# Fitting a minibinder to the strand and helix of FabZ

The target is 3-hydroxyacyl-[acyl-carrier-protein] dehydratase FabZ from Bacteroidota: MKIKEKGVAPNFDLNKEPVYDVVKVQETLPHRPPFLFVDKVLHLDQERVVGMKNVTMNEPFFVSHFPGAPVMPGVLQIEAMAQVGGILVLNTVDDPENYLT

The starting minibinder has 81 residues: DEVYFELRKGGQFLRARREFDKKTGQLRLIVDMSKGFKEKLLKLNPSQAIHAIRLVAKKAEDDDDDGDYYFDIDDYDDDDQ

A model of the two together, with the target as the first chain:
Amino acid sequence: MKIKEKGVAPNFDLNKEPVYDVVKVQETLPHRPPFLFVDKVLHLDQERVVGMKNVTMNEPFFVSHFPGAPVMPGVLQIEAMAQVGGILVLNTVDDPENYLT
Amino acid sequence: DEVYFELRKGGQFLRARREFDKKTGQLRLIVDMSKGFKEKLLKLNPSQAIHAIRLVAKKAEDDDDDGDYYFDIDDYDDDDQ
């Protein structure tokens, strides 16, 4: 089904302190370096997650992509969006008594 | 700079976009997902759920003429195990 919906969720204050630090991200997602592309969660509610990755000079994909012009590959950015989306899914567990950690 | 993709089907939605700040090197990753989509994904294990979101994000990024896109939980069922 082809659906387009022009409607942007309200802008959130992106200067908020992180909701998940890097440790909480690792506790939440099964991925690990170097295939973990989410450093922090900046916003998290029932329908929205905003994650963040620092793209640094030490990224392994900059060895070949591209010499003299470091660009994070688009497919890895897609993977990062999928990983942060996974945090939103896992946050739908809404029984706090089942948290034993 | 912003890439904005949106899927709606039967009152369910998934939106994904990214934003890169060259000055700070920070990549922001924004995903919106309706409760019904989340509930369907929760029936999968976490790796399968993340893979499903990846496919939605990839399809939206490709800007395909096919235009139609949907999430089908049966695509991740145990057919290949």

The binder's third strand pairs with the target's backbone from E47 to V55, while its second strand and two helices meet the target helix spanning Q77 to L90. All structures and binding outcomes here come from computation, and none has been measured.

Each mutant is compared with the parent, the best design so far, and its swaps are kept only if it becomes the new parent. Swaps always name binder residues.

## The paired strand and its surroundings

Binder V31 rests on target G85, and binder D32 forms a salt bridge with target R48. Does V31H/D32E damage binding?

It does; predicted binding suffers. E32 keeps the salt bridge, while H31 adds contact with target V84 and a hydrogen bond to the backbone of target M81. These gains do not explain the loss, though burying a polar ring may be costly.

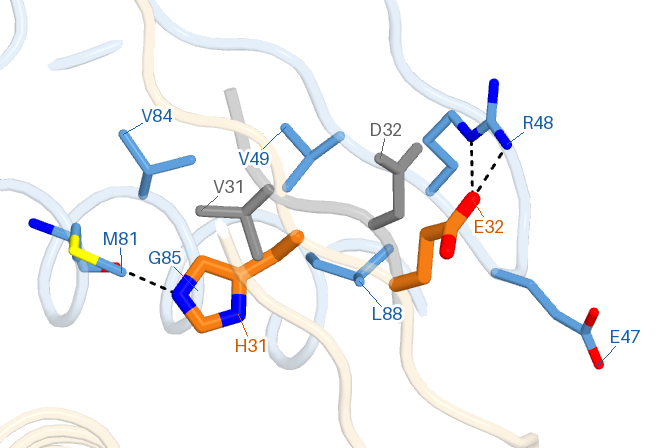
V31H/D32E near target R48, M81, V84 and G85, with old side chains gray, new ones orange and target residues blue. Each close-up shows one of several predicted models, with close polar atoms joined by dashes; the text goes by what most predictions agree on, which may be fewer bonds.

Binder D32 pairs with target R48, while binder K38 hydrogen-bonds to target Q46 and lies against L88 and T92. Is binding enhanced by D32E/K38Y?

No, it is predicted to be greatly diminished, and the binder has no reliable placement. Tyrosine may be a poor substitute for lysine's flexible chain and charged tip, but D32E could contribute.

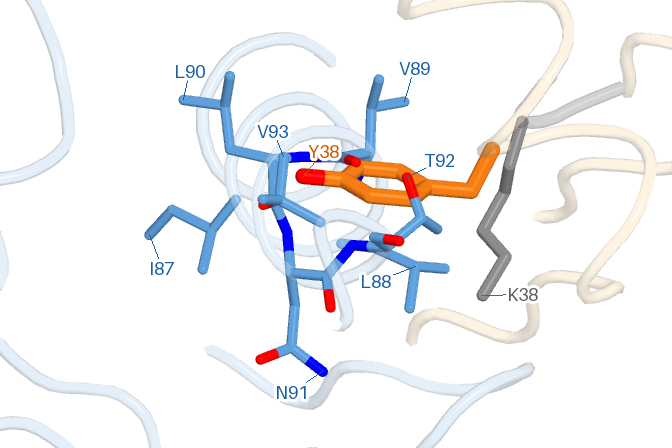
K38Y, laid onto the parent's pose, near target L88, V89 and T92.

Binder loop residues V3 and N45 make no lasting target contact. Is V3M/N45S enhancing, neutral or detrimental for affinity?

Enhancing, by prediction, and this mutant becomes the parent. M3 reaches target I78 and M81, while S45 stays out of contact. Added hydrophobic packing is the likely reason, though neither swap is tested alone.

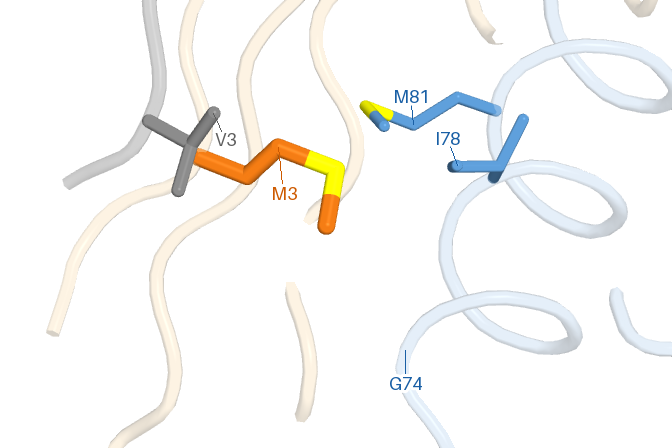
V3M near target G74, I78 and M81, with the old binder laid onto the new pose.

## The face of the binder's sheet

Binder D1 has no stable target partner, while binder R18 hydrogen-bonds to target Q77 and touches Q77 and M81. Does D1S/R18A strengthen binding?

No, modelled binding stays about the same. A18 retains only the contact with target M81, but binder M3 and L27 now meet target Q77, perhaps compensating for the lost hydrogen bond.

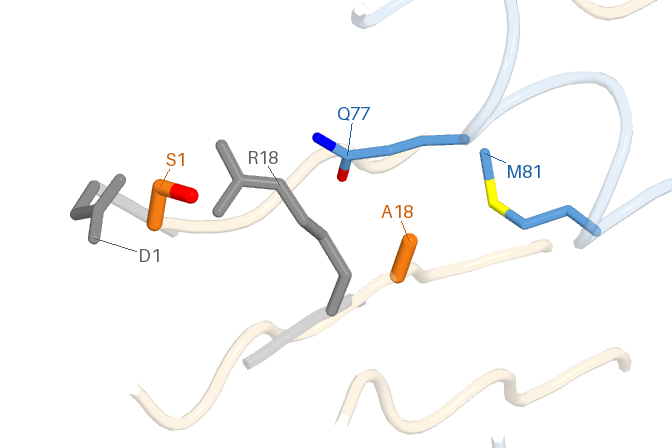
D1S/R18A, with target Q77 and M81.

Binder F20 covers target V55, and binder L27 touches target M72 while pairing with the backbone of target K53. Does F20V/L27Q damage binding?

It does; predicted binding suffers badly. The binder shifts, V20 loses contact, and Q27 only grazes target K53 and V55, without the backbone bond. Shrinking one hydrophobic residue and making the other polar probably loosens this end of the strand pairing.

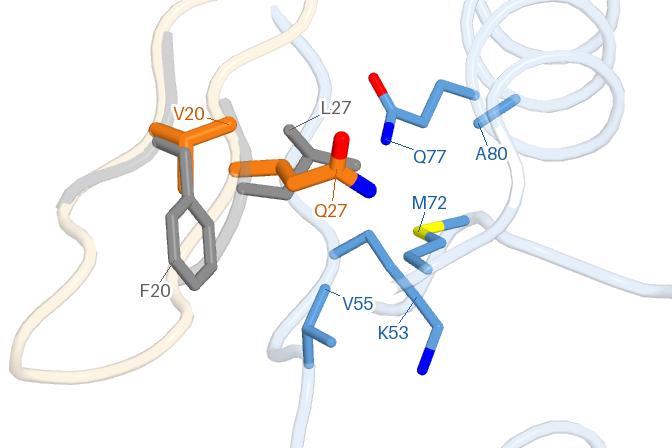
F20V/L27Q near target K53, V55 and M72.

Binder E6 makes no consistent contact, and binder R18 still engages target Q77 and M81. Is binding enhanced by E6G/R18M?

No, computed binding is diminished. M18 touches both target residues without the hydrogen bond, and binder A16 loses target M81. Since the R18A mutant tolerates losing that bond, a strand destabilized by glycine or an awkward methionine fit seems more likely.

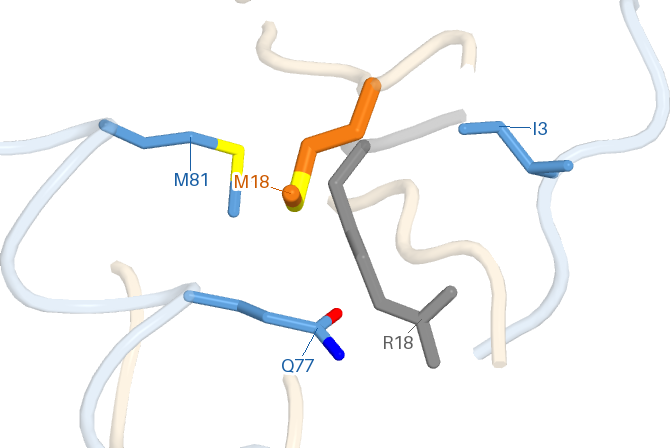
R18M near target I3, Q77 and M81.

## Along the target helix

Binder L41 and L42 both lean on target V89. Is L41Y/L42W enhancing, neutral or detrimental?

Strongly detrimental to predicted affinity, with no dependable binding arrangement. Two large aromatic rings may crowd a space that suits leucines.

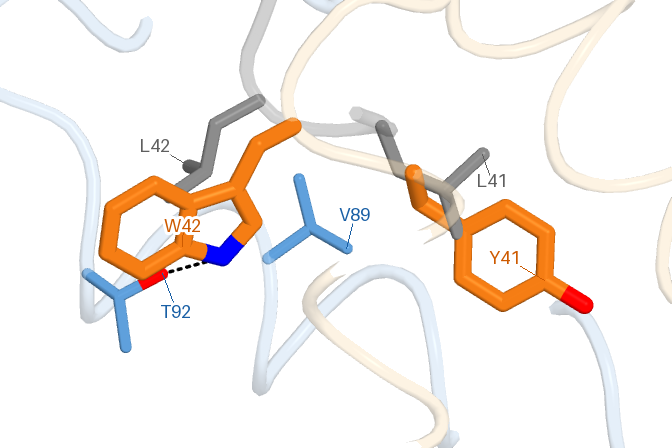
L41Y/L42W near target V89 and T92.

Binder R17 only brushes target M81, while binder L41 sits against target V89. Does R17E/L41H strengthen binding?

No, binding is expected to weaken. E17 remains marginal, H41 scarcely reaches target V89, and binder I30 and E61 lose target R48 and I78, respectively. Poorer hydrophobic cover of V89 is a plausible cause.

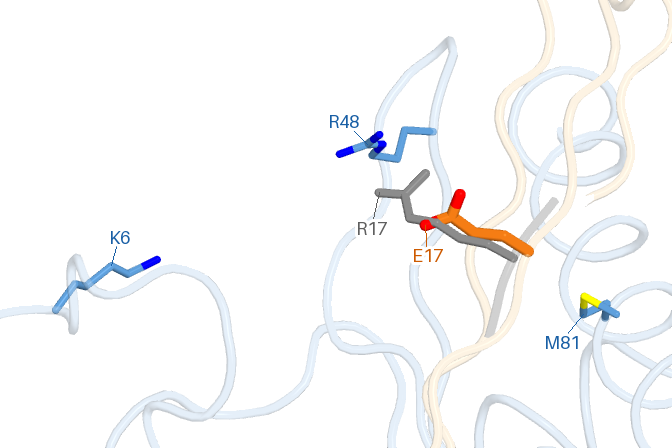
R17E, with target K6, R48 and M81.

Binder A16 touches target M81, and binder V31 fits against target V49 and G85. Does A16Y/V31W damage binding?

It does; modelled binding suffers. Y16 keeps its contact, and W31 adds target M81 and V84, including a hydrogen bond to the M81 backbone. However, the binder moves, and its L29, I30 and M33 each lose a contact. The extra bulk appears to displace existing packing.

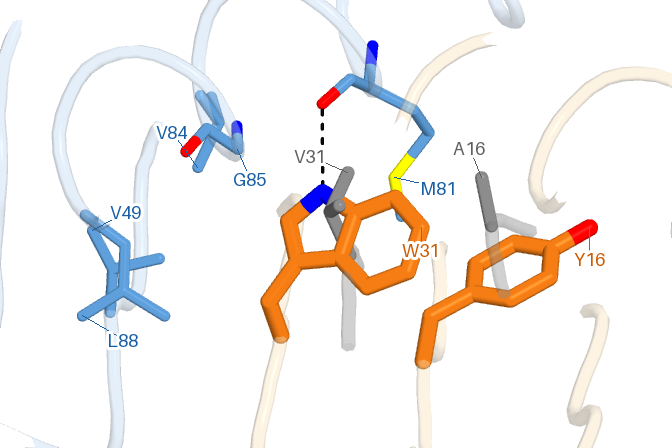
A16Y/V31W near target V49, M81, V84 and G85.

Binder F5 grazes target M81, and binder I53 nestles against target A82 and G85. Is binding enhanced by F5L/I53K?

No, predicted binding is diminished. L5 meets target I78 and M81, but K53 holds no stable contact and the binder shifts. The patch formed by these small target residues probably suits a hydrophobic side chain better than a charged one.

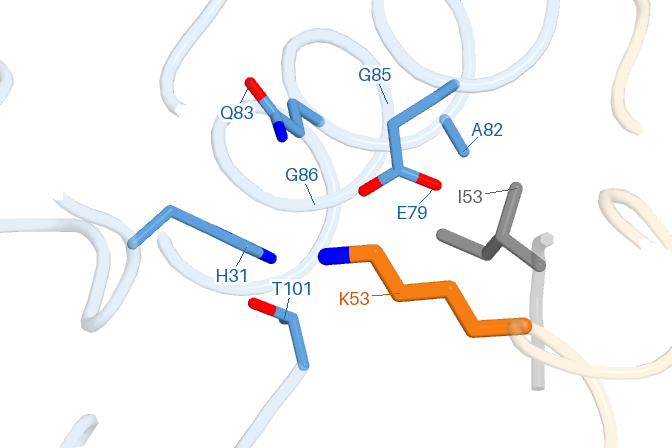
I53K near target E79, A82 and G85.

Binder D1 has no lasting contact, and binder A57 only just reaches target I78. Is D1S/A57L enhancing, neutral or detrimental?

Enhancing in the prediction, so both swaps enter the parent. S1 stays free, while binder L57 and F5 now press against target M81. Leucine probably fills space that alanine leaves open. D1S also appears in an earlier neutral mutant, which supports this reading without proving it.

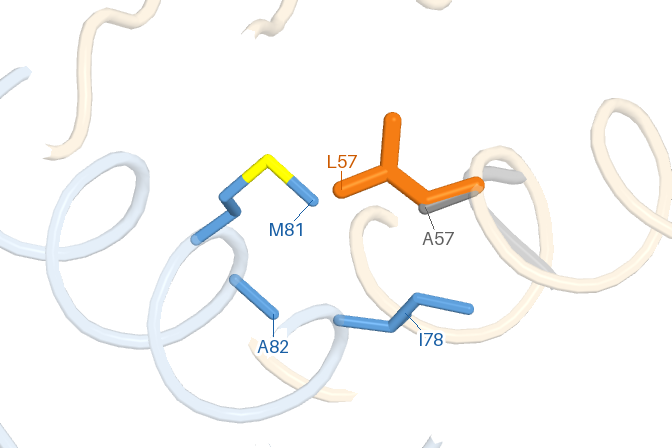
A57L near target I78, M81 and A82.

## The third strand and second helix

Binder F20 touches target V55, and binder R28 lies against target F12. Does F20L/R28I strengthen binding?

No, computed binding stays about the same. L20 makes only faint contact with target V55, and I28 rests on target M52 instead of F12. Gains and losses may balance.

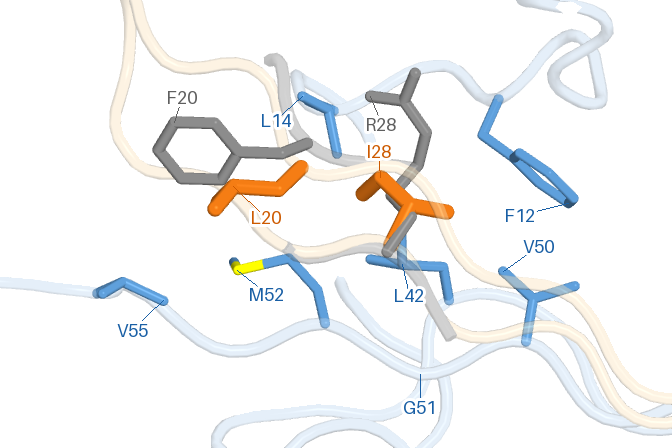
F20L/R28I near target F12, M52 and V55.

Binder D32 holds its salt bridge to target R48, and binder A49 skims target V89. Does D32I/A49N damage binding?

It does; predicted binding suffers severely, and no trustworthy pose emerges. Isoleucine cannot form the salt bridge, which may matter, but A49N could share the blame.

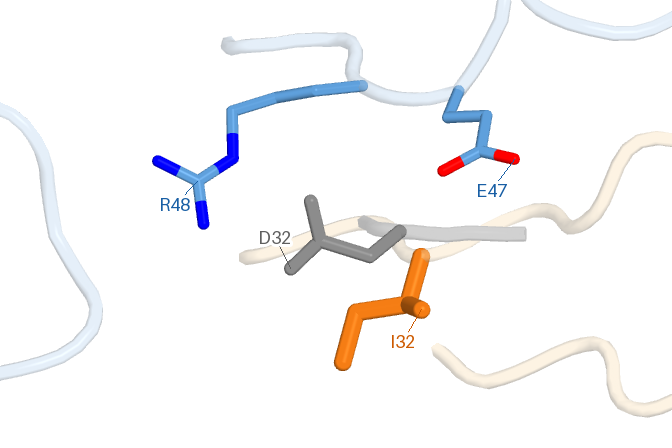
D32I, laid onto the parent's pose, near target E47 and R48.

Binder E2 has no regular target partner, and binder A49 lightly touches target V89. Is binding enhanced by E2V/A49N?

No, modelled binding is diminished. Neither new residue holds a contact. The binder shifts, losing packing at its F5 and D32 and the hydrogen bond from its K38 to target Q46. Both A49N mutants fare poorly, suggesting that asparagine disturbs how the helix sits.

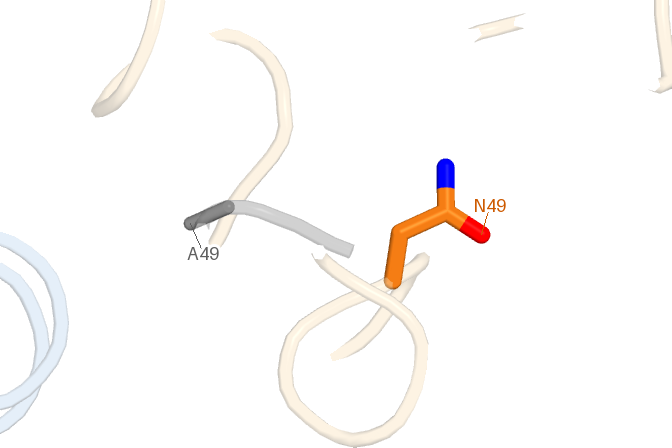
A49N, with the old binder laid onto the new pose and no target residue close enough to draw.

Binder L29 sits among target G51, A80, M81 and V84, and binder I53 covers target A82 and G85. Is L29I/I53T enhancing, neutral or detrimental?

Detrimental to predicted affinity. I29 keeps its backbone bond to target G51 but loses the packing there, and T53 retains only target A82. Altered branching and a smaller, more polar side chain probably loosen the core, despite new contacts nearby.

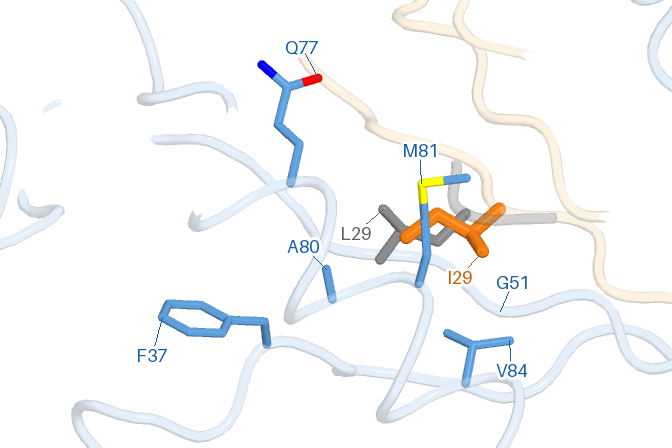
L29I among target G51, A80, M81 and V84.

Binder Q26 touches target M52, and binder R28 touches target F12. Does Q26I/R28I strengthen binding?

No, binding is expected to stay about the same. I26 adds target L14, while I28 only skims the target around V50 to M52. Extra hydrophobicity seems to offer little here.

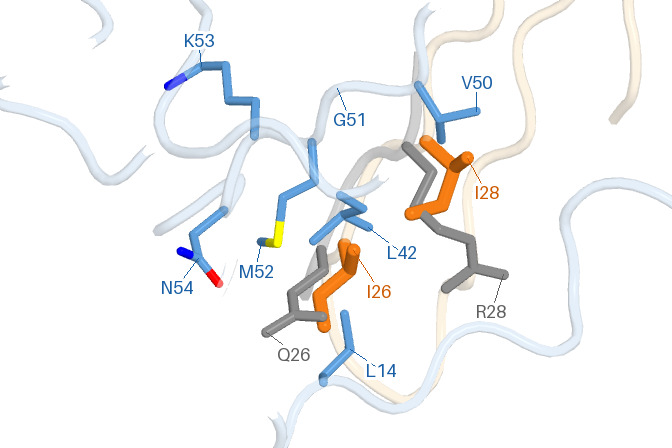
Q26I/R28I near target L14, V50 and M52.

## The binder's helices and their neighbors

Binder K58 grazes target I78, and binder E61 rests against it. Does K58S/E61Q damage binding?

It doesn't; predicted binding is stable. S58 and Q61 both make only glancing contact with target I78, suggesting that this pair of charges adds little.

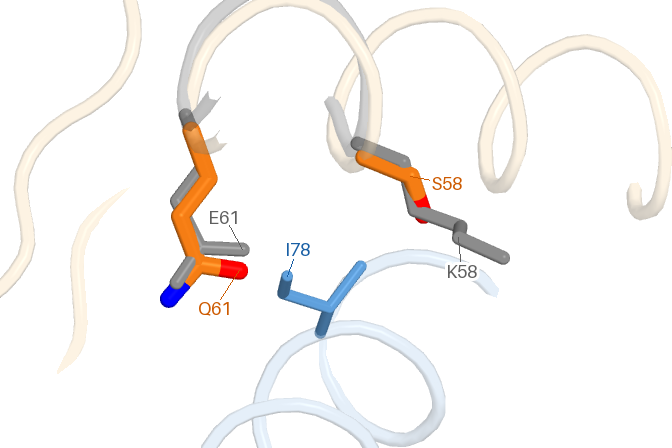
K58S/E61Q beside target I78.

Binder V31 pairs with target V49 and touches G85, while binder K38 bonds to the backbone of target Q46 and lies along L88 and V89. Is binding enhanced by V31I/K38E?

No, computed binding is sharply diminished, leaving no credible placement. Glutamate cannot donate lysine's hydrogen bond, and isoleucine may crowd position 31. Either could be responsible.

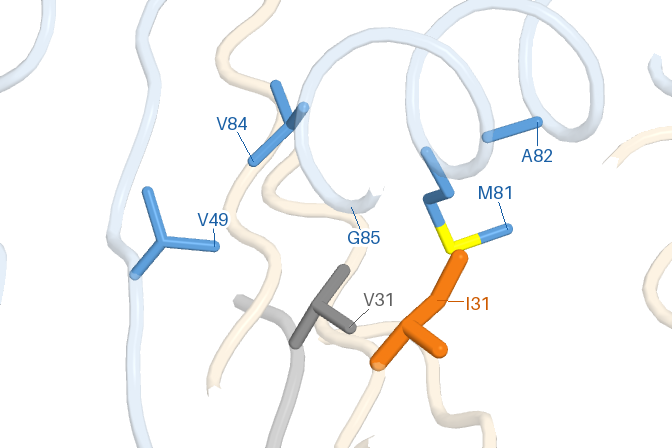
V31I, laid onto the parent's pose, near target V49, V84 and G85.

Binder F5 contacts target I78 and M81, and binder S47 brushes target P30. Is F5I/S47Y enhancing, neutral or detrimental?

Neutral, by prediction. I5 loses its contacts, while Y47 settles against target P30 and H31. New packing on this loop may offset the loss on the helix.

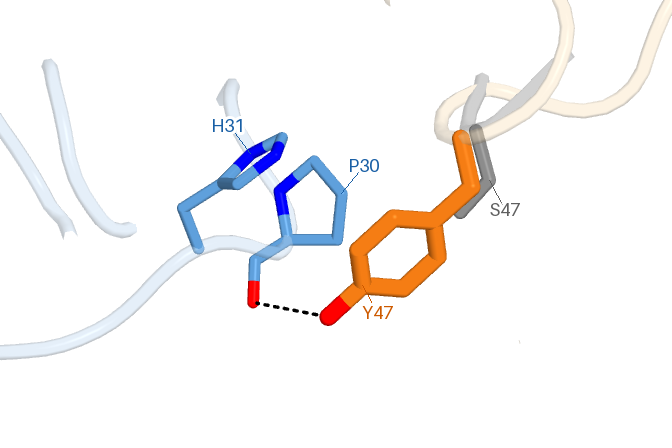
S47Y beside target P30 and H31.

## The whole interface

The best design carries D1S/V3M/N45S/A57L. It is predicted to bind far better than the starting design, and its interface is modelled with confidence.

Its sequence is: SEMYFELRKGGQFLRARREFDKKTGQLRLIVDMSKGFKEKLLKLSPSQAIHAIRLVLKKAEDDDDDGDYYFDIDDYDDDDQ

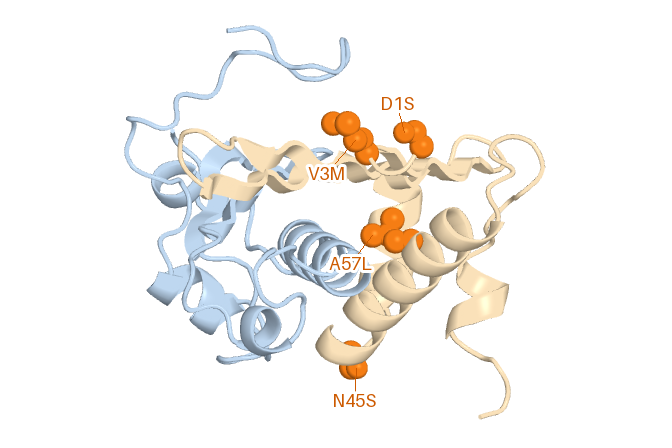
The final complex, with the target pale blue, the binder pale orange and side chains that differ from the start as orange spheres.

The predictions favor a binder strand paired with target E47 to V55 through binder G25, L27, L29, V31 and M33. Leucines at binder positions 27 and 29 and a compact valine at 31 suit the adjoining hydrophobic surface. They also favor an acid at binder position 32 facing target R48, and lysine at 38 reaching the backbone of target Q46.

Against the target helix, the predictions favor medium-sized hydrophobic side chains: binder L41 and L42 on target V89, and binder I53 on target A82 and G85. Both improvements add packing at target M81, first with binder M3 and then with L57, although M3 is not among the final design's steady contacts. Binder positions 26, 28, 58 and 61 appear more forgiving.

Because the swaps come in pairs, the cautions are inferences. The predictions argue against extra bulk at binder position 31, aromatic rings at 41 and 42, polar or charged replacements at 27, 49 and 53, and loss of the original charges at 32 and 38. They favor filling gaps beside the target helix while leaving the strand pairing in place.